The nanobody covers a surface of a Spirochaetota YbjN domain-containing protein made mostly of β-strands, where aromatic and aliphatic side chains lie between a polar, serine-bearing loop and an acidic edge.

Target: MNFRRIILAIGIASIVSVSTYAQDAADPRVAEALDSLGIKYSVNSSNNYKVVYRMDNDPDRSHLVFVVSKTSIYRSVEIREIWSIAAILDEYPDSEMIHRLLSMNSTTKIGAWAIEESEDGEIWLMYTTKILAGLKPEELKDTIYFVAEVCDEMEAELVGDDNY

Starting nanobody: EVQLVESGGGLVQPGGSLRLSCTASGMISDIIIMGWYRQAPGNQRELAATIDFLGTPKYADSVKGRFTISRDKNTVYLQMNSLKPEDTAVYYCHLYAIDDSLEKKSYWGQGTQVTVSS

The two are predicted to dock like this:
């Protein structure tokens, strides 16, 4: 149940009922930050933000970045996940590729490579950041752009593999 | 549950055209890639065309210039022109998607037969 267009008259005073709450909603802090910078986004049915970043070095290449609304808490730290997909593979990468991904994680500036196996056996290669939820707008933007660029570079590297 | 409904297959003469469609419905948060794969008798299933969230298409070399993939929301289309006997196959709709539980999944349609013969 969600918003209803209710109109009207003074007689609707007791419809406190109409908007039952405690439901998940997109975190307005993300919208406020993106809006303040004029960055376009959409919100999916899971209330997560989607930002499409067009690559500076190739206007025909773009990457979709997710900014997760629901934060997690570790003690005093509120954490937001920002992530994107670099590739979807039919099988696990070989041990050399796995080692390389782990090695890259030791030198990357923000976030890390991760893999997730779907129920169907596909391997989703993702880049994910788990950072403070209270980022300033420019910091949020730069994190989104970093994730997009790193994923694009990896996707380009893998293009000749045809690992659909 | 997610459902894929395919249509548009059939029998056509060489040089003819067909248009396939596939509509996805159900508990889907995001469709990352939609596409068409095909499988001829005795062969492995192979990519024909995909289109991503932004509408960027990719094509197998064997169909470039003859097939056009397009997308309108949760529906993907494959316009197949200048059909050849070697295009004869079962065509499967396929998605890479994220469902409403944030699970990353792939979905396959039942397949629709395309037959190109004189």
């Amino acid at each position: 149940m969600n918003f209803r267009r209710i109109i009207l008259a003074i007689g609707i005073a007791s419809i406190v009922s109409v908007s039952t709450y405690a439901q998940d909603a997109a975190d307005p802090r993300v919208a406020e930050a993106l809006d303040s910078l004029g960055i376009k986004y959409s919100v999916n049915s899971s209330n997560n933000y989607k930002v499409v970043y067009r690559m500076d070095n190739d206007p025909d290449r773009s990457h979709l970045v997710f900014v997760v609304s629901k934060t997690s808490i570790y003690r005093s730290v509120e954490i937001r996940e920002i992530w994107s997909i670099a590739a979807i593979l039919d099988e696990y990468p070989d041990s050399e590729m796995i080692h390389r991904l782990l090695s890259m994680n030791s030198t990357t500036k923000i976030g890390a490579w991760a893999i997730e196996e779907s129920e169907d056996g596909e391997i989703w290669l993702m880049y994910t950041t788990k950072i403070l939820a209270g980022l300033k707008p420019e910091e949020l933007k730069d994190t989104i752009y970093f994730v997009a660029e790193v994923c694009d570079e990896m996707e380009a590297e893998l293009v000749g593999d045809d690992n659909y | 549950e997610v459902q894929l409904v395919e249509s548009g297959g059939g029998l056509v003469q060489p040089g003819g055209s067909l248009r396939l469609s596939c509509t996805a419905s159900g508990m889907i948060s995001d469709i990352i890639i939609m596409g068409w794969y095909r499988q001829a008798p005795g062969n492995q299933r192979e990519l024909a065309a995909t289109i991503d969230f932004l509408g960027t298409p990719k094509y197998a070399d064997s169909v470039k210039g003859r097939f056009t993939i397009s997308r309108d929301k949760n529906t993907v289309y494959l316009q197949m022109n200048s059909l050849k006997p070697e295009d004869t196959a079962v065509y499967y709709c396929h998605l890479y998607a994220i469902d409403d539980s944030l699970e990353k999944k792939s979905y396959w349609g039942q397949g629709t037969q395309v037959t190109v013969s004189s």

All structures and binding outcomes here come from computation, not measurement. Mutations are always in the nanobody, numbered sequentially along its chain.

The first variant is F53E/I98V. F53, in CDR2, rests on the target's V52 and L64, and I98, in CDR3, on its F66, W83 and W124. Through these mutations, predicted affinity falls sharply. No reliable pose emerges. A charge against nonpolar residues and a shorter side chain among aromatics could each be costly.

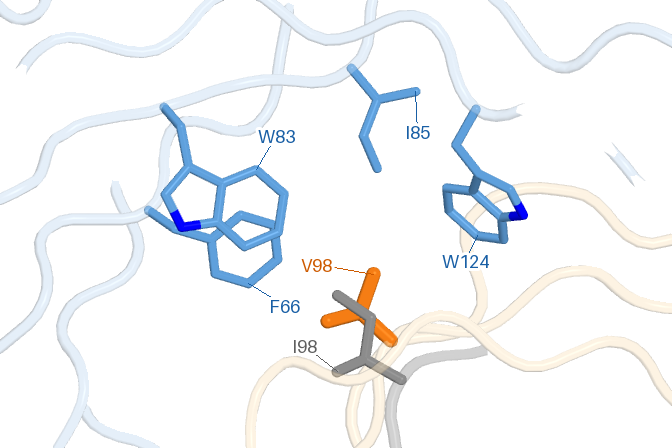
I98V beside target F66, W83, I85 and W124, with the old side chain gray, the new one orange and target residues blue. These views use one predicted model apiece and draw its polar contacts as dashes; a bond that most other predictions lack is treated as absent in the text.

In L54A/S106G, the leucine lies against target V52 and S62, while the serine hydrogen-bonds to E122 and, through its backbone, to D120. Under these mutations, modelled binding is better, and the variant becomes the current lead. A54 only grazes the target, G106 makes a backbone hydrogen bond to E122, and F53 gains target H63. Smaller side chains may let the loops settle closer, though neither mutation is tested alone.

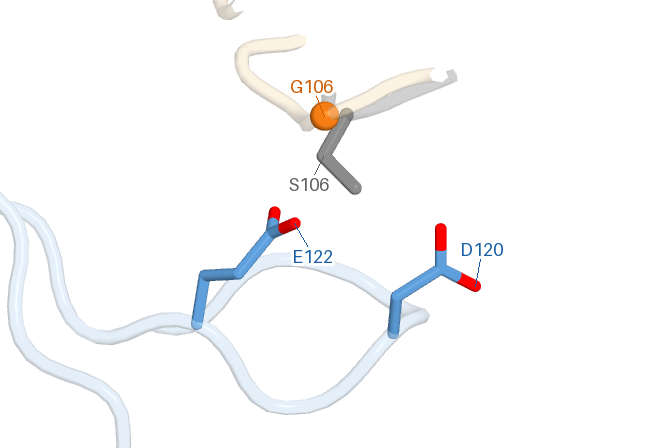
S106G with target D120 and E122.

S29N/K104R alters a CDR1 serine that hydrogen-bonds to target N44 and S46, and a lysine that lies across W83, W124 and M126 to form a salt bridge with E116. Versus the current lead, it is predicted to be much the weaker binder. The model cannot place it with confidence. Both replacements keep the general chemistry but add bulk, so at least one site may need a close fit.

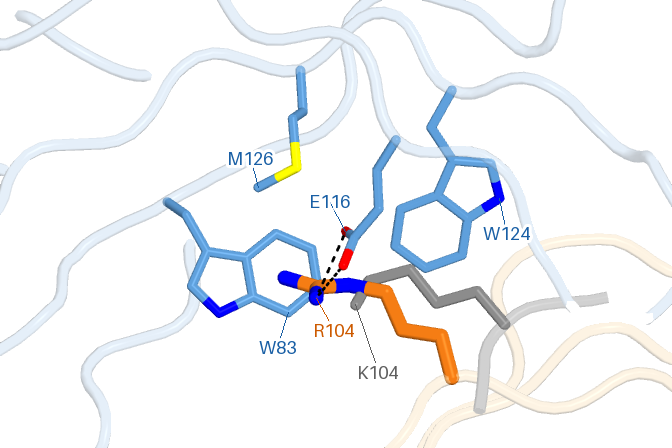
K104R with target W83, E116, W124 and M126.

I28H/S29N/G106H repeats the serine mutation, and also replaces I28, which brushes target S45, and G106, whose backbone binds E122. Computed affinity is greatly decreased. Again there is no dependable pose. S29N is common to both losses, but its companions prevent us from blaming it.

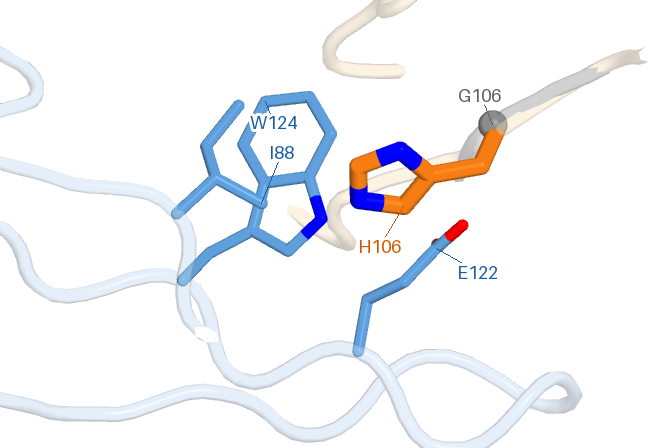
G106H, laid onto the lead's pose, with target I88, E122 and W124.

K58S/G106R changes a lysine that just reaches target E155, along with the same glycine. With this pair, predicted binding weakens greatly, and no convincing complex forms. Arginine might seem suited to the acidic edge, but the backbone's close approach may leave it no room.

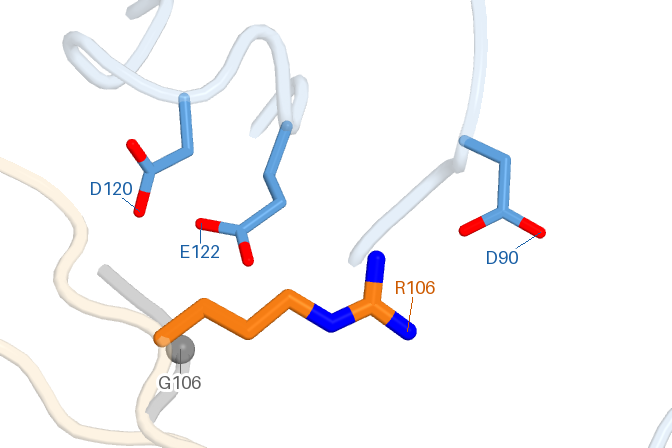
G106R, laid onto the lead's pose, with target D90, D120 and E122.

G55D/Y96N combines a glycine that has no steady contact with a tyrosine that leans on target I88, E122 and W124. Here the interaction is expected to be favoured, and this becomes the current lead. D55 still has no lasting partner. N96 keeps I88 and W124 and hydrogen-bonds to E122, as the nanobody's H94 now does, while the G106 backbone switches to D120. A compact amide plausibly suits this acidic edge, though D55 may contribute.

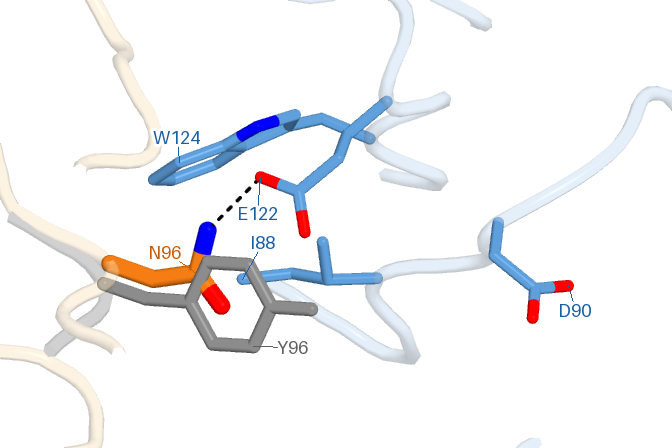
Y96N with target I88, D90, E122 and W124.

F53L/G106A replaces the ring lying on target V52, H63 and L64, and adds a methyl where the backbone binds D120. Through these two modest changes, modelled affinity drops steeply. A106 keeps the hydrogen bond, but L53 reaches only L64. The nanobody's I32 gains target F66, while T56 loses D60, I98 loses F66 and K104 loses W83. Leucine probably cannot cover what the flat ring does, although the alanine could also disturb the fit.

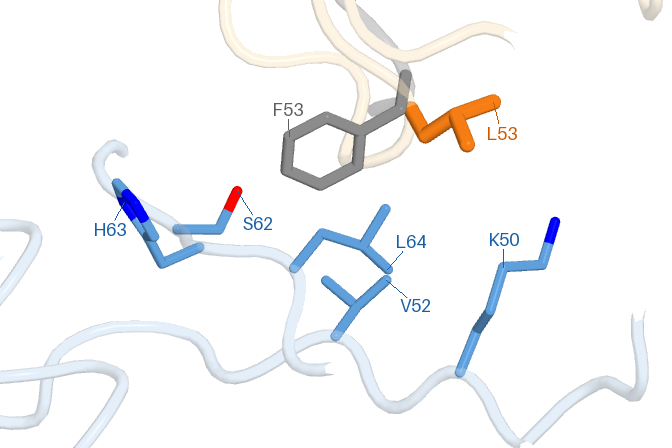
F53L with target K50, V52, S62, H63 and L64.

D30I/F53S removes that ring together with an aspartate that hydrogen-bonds to target N44, touches F66 and forms a salt bridge with K50. Under this pair, computed binding is far worse. The nanobody takes a different pose, with I30 on target I85 and I88, and S53 hydrogen-bonded to the I88 backbone. Losing two anchors presumably leaves too little to hold the original orientation.

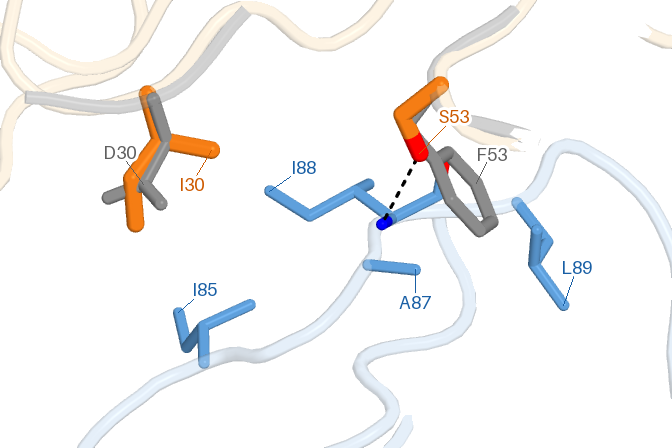
D30I/F53S with target I85, A87, I88 and L89, the old binder laid onto the new pose.

In T56D/A97P, the threonine sits against target D60 and the alanine skims W124. Versus the current lead, this is predicted to bind far more weakly, and its placement is uncertain. Aspartate could repel D60, and proline could distort the CDR3 backbone.

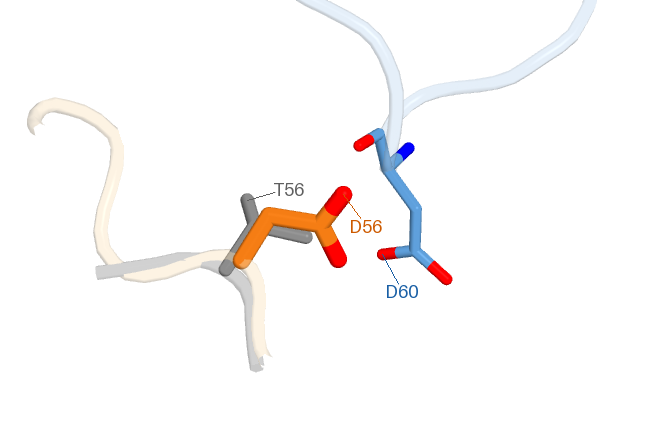
T56D, laid onto the lead's pose, with target D60.

I32E/T56H/G106L changes an isoleucine nestled against target I85 and W124, the threonine beside D60, and the glycine bonded to D120. Predicted affinity is much decreased, with no trustworthy pose. A carboxylate on the hydrophobic patch is a likely liability, as is bulk at 106, but the effects cannot be separated.

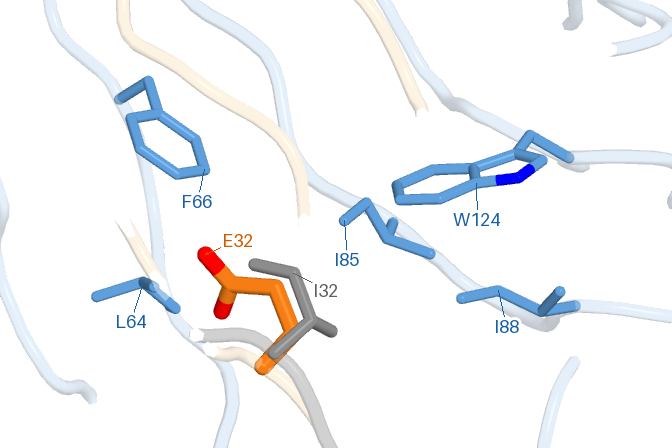
I32E, laid onto the lead's pose, with target L64, F66, I85, I88 and W124.

S29L/F53I puts aliphatic side chains in place of the hydroxyl bound to target N44 and S46 and the ring on V52, H63 and L64. With these, modelled binding weakens severely. The pose shifts, leaving L29 without steady contact and I53 just brushing S62 and L64. The nanobody's D30 loses target N44, and its D52 comes near the like-charged E155. Leucine cannot make serine's side-chain hydrogen bonds, and isoleucine seems a poor substitute for the ring.

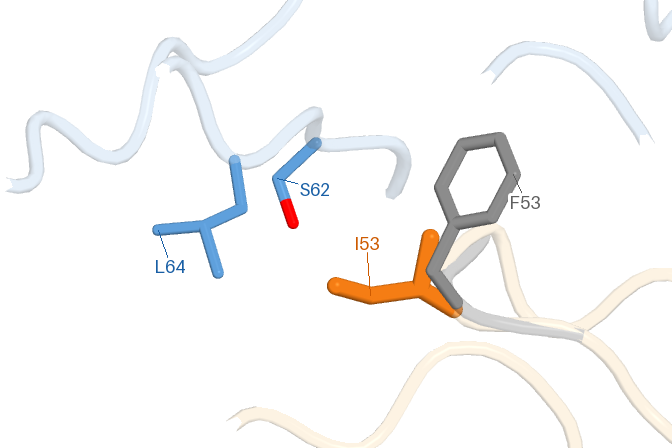
F53I with target S62 and L64, the old binder laid onto the new pose.

I32W/K104A enlarges the residue on target I85 and W124 and truncates the lysine spanning W83, E116, W124 and M126. The interaction is expected to be strongly disfavoured. In a shifted pose, W32 hardly meets W124, A104 rests on S118, and the nanobody's S29 loses both hydrogen bonds. Alanine supplies neither lysine's long hydrocarbon stem nor its charge, and tryptophan may be too big for its site.

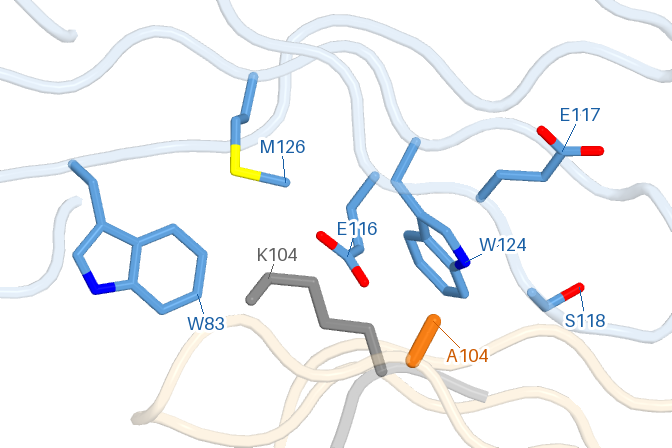
K104A with target W83, E116, E117, S118, W124 and M126.

I32L/I98G alters both isoleucines on the hydrophobic patch, the first touching target I85 and W124, the second F66 and W83. Through this pair, computed affinity falls a long way, and no credible pose remains. Glycine probably leaves a gap among the aromatics, so we learn little about leucine at 32.

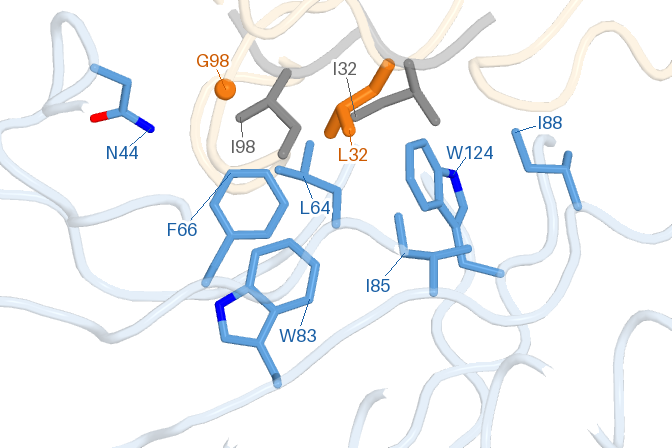
I32L/I98G with target F66, W83, I85 and W124 among the surrounding residues.

N96H/D100I/K105G replaces the asparagine bonded to target E122, an aspartate now only grazing S46, and a lysine loosely touching S118, E119, D120, E122 and W124. Under these mutations, predicted binding is essentially unaffected, and the current lead stays. H96 keeps the E122 hydrogen bond and the contacts with I88 and W124, although the nanobody's H94 loses its bond to E122. I100 and G105 touch only lightly. The main contacts survive, which may explain the tolerance.

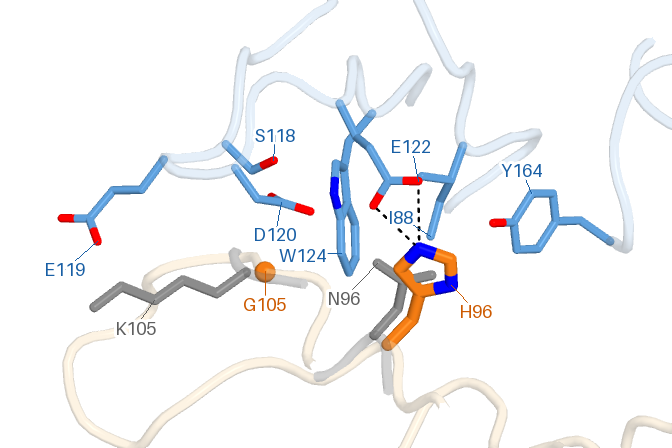
N96H/K105G with target I88, S118, E119, D120, E122 and W124.

S29G/D100P/K104D strips the hydroxyl bound to target N44 and S46, puts proline in the loop near S46, and reverses the charge paired with E116. Versus the current lead, it is expected to be a far weaker binder. No pose is convincing. D104 would probably repel E116, and the other two mutations may add to the loss.

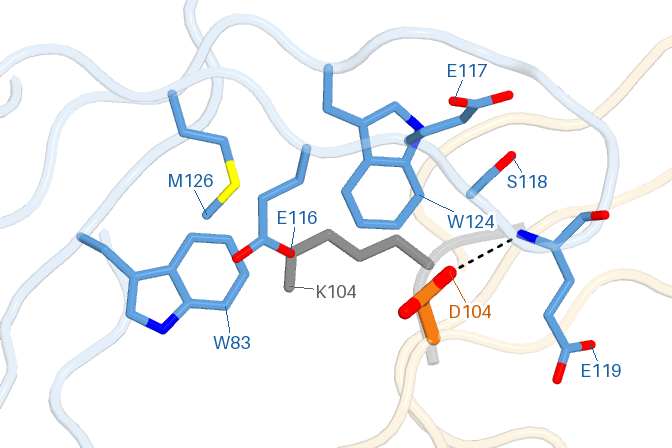
K104D with target W83, E116, W124, M126 and nearby residues.

D100I/L102G/K105G revisits the two lightly engaged charged residues, and adds a leucine that just touches target S46 and N48. Modelled affinity is increased, making this the current lead. The I100 backbone hydrogen-bonds to S46, G102 has no steady contact, G105 stays marginal, and the nanobody's H94 again loses E122. Relative to N96H/D100I/K105G, the difference lies in adding L102G, keeping N96, or both. Perhaps a more flexible CDR3 reaches S46 more easily.

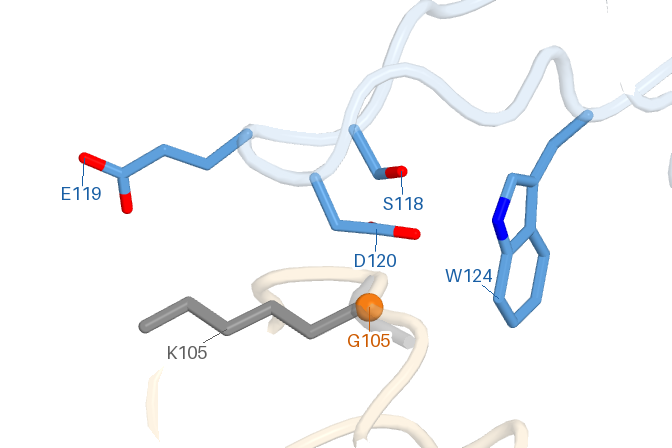
K105G with target S118, E119, D120 and W124.

F53M/T56W changes the ring on target V52, H63 and L64 and the threonine against D60. With this pair, predicted binding weakens. W56 still touches D60, but M53 holds only L64. As with leucine, the lost coverage is a likely cause, though the tryptophan may share responsibility.

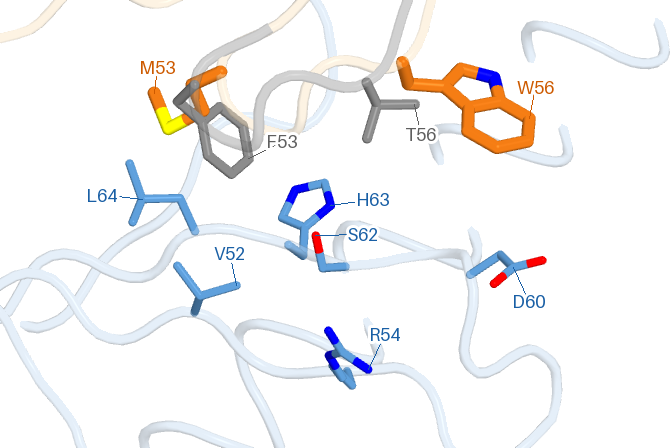
F53M/T56W with target V52, R54, D60, S62, H63 and L64.

The best design overall therefore carries L54A/G55D/Y96N/D100I/L102G/K105G/S106G. It has a confidently modelled interface and is predicted to bind far better than the start.

Final nanobody: EVQLVESGGGLVQPGGSLRLSCTASGMISDIIIMGWYRQAPGNQRELAATIDFADTPKYADSVKGRFTISRDKNTVYLQMNSLKPEDTAVYYCHLNAIDISGEKGGYWGQGTQVTVSS

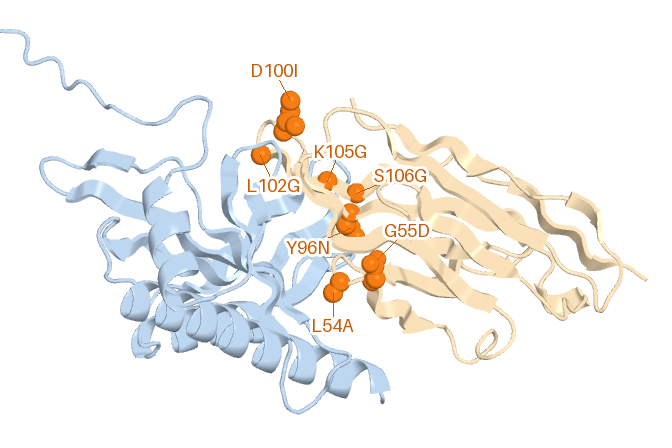
The final complex, with the target pale blue, the nanobody pale orange and the side chains that differ from the start as orange spheres.

The predictions favour keeping the original anchors and trimming around them, with the caveat that no mutation is tested alone. On the target's hydrophobic strands, they favour phenylalanine at nanobody position 53, over V52, H63 and L64, and isoleucines at 32 and 98, against I85, F66, W83 and W124. At the polar end, they favour a small hydroxyl at 29 for target N44 and S46, and aspartate at 30 for N44 and K50. Lysine at 104 suits its site, with its stem on target W83, W124 and M126 and its charge at E116. The acidic edge appears to want a hydrogen-bond donor at 96 for E122 and glycine at 106, whose backbone binds D120.

Nanobody positions 54, 102 and 105 can be small, 100 can lose its charge, and threonine at 56 is worth keeping against target D60. The predictions argue against acidic residues on the hydrophobic patch or facing target D60 and E116, against any side chain at 106, and against replacing S29, F53 or K104, even conservatively.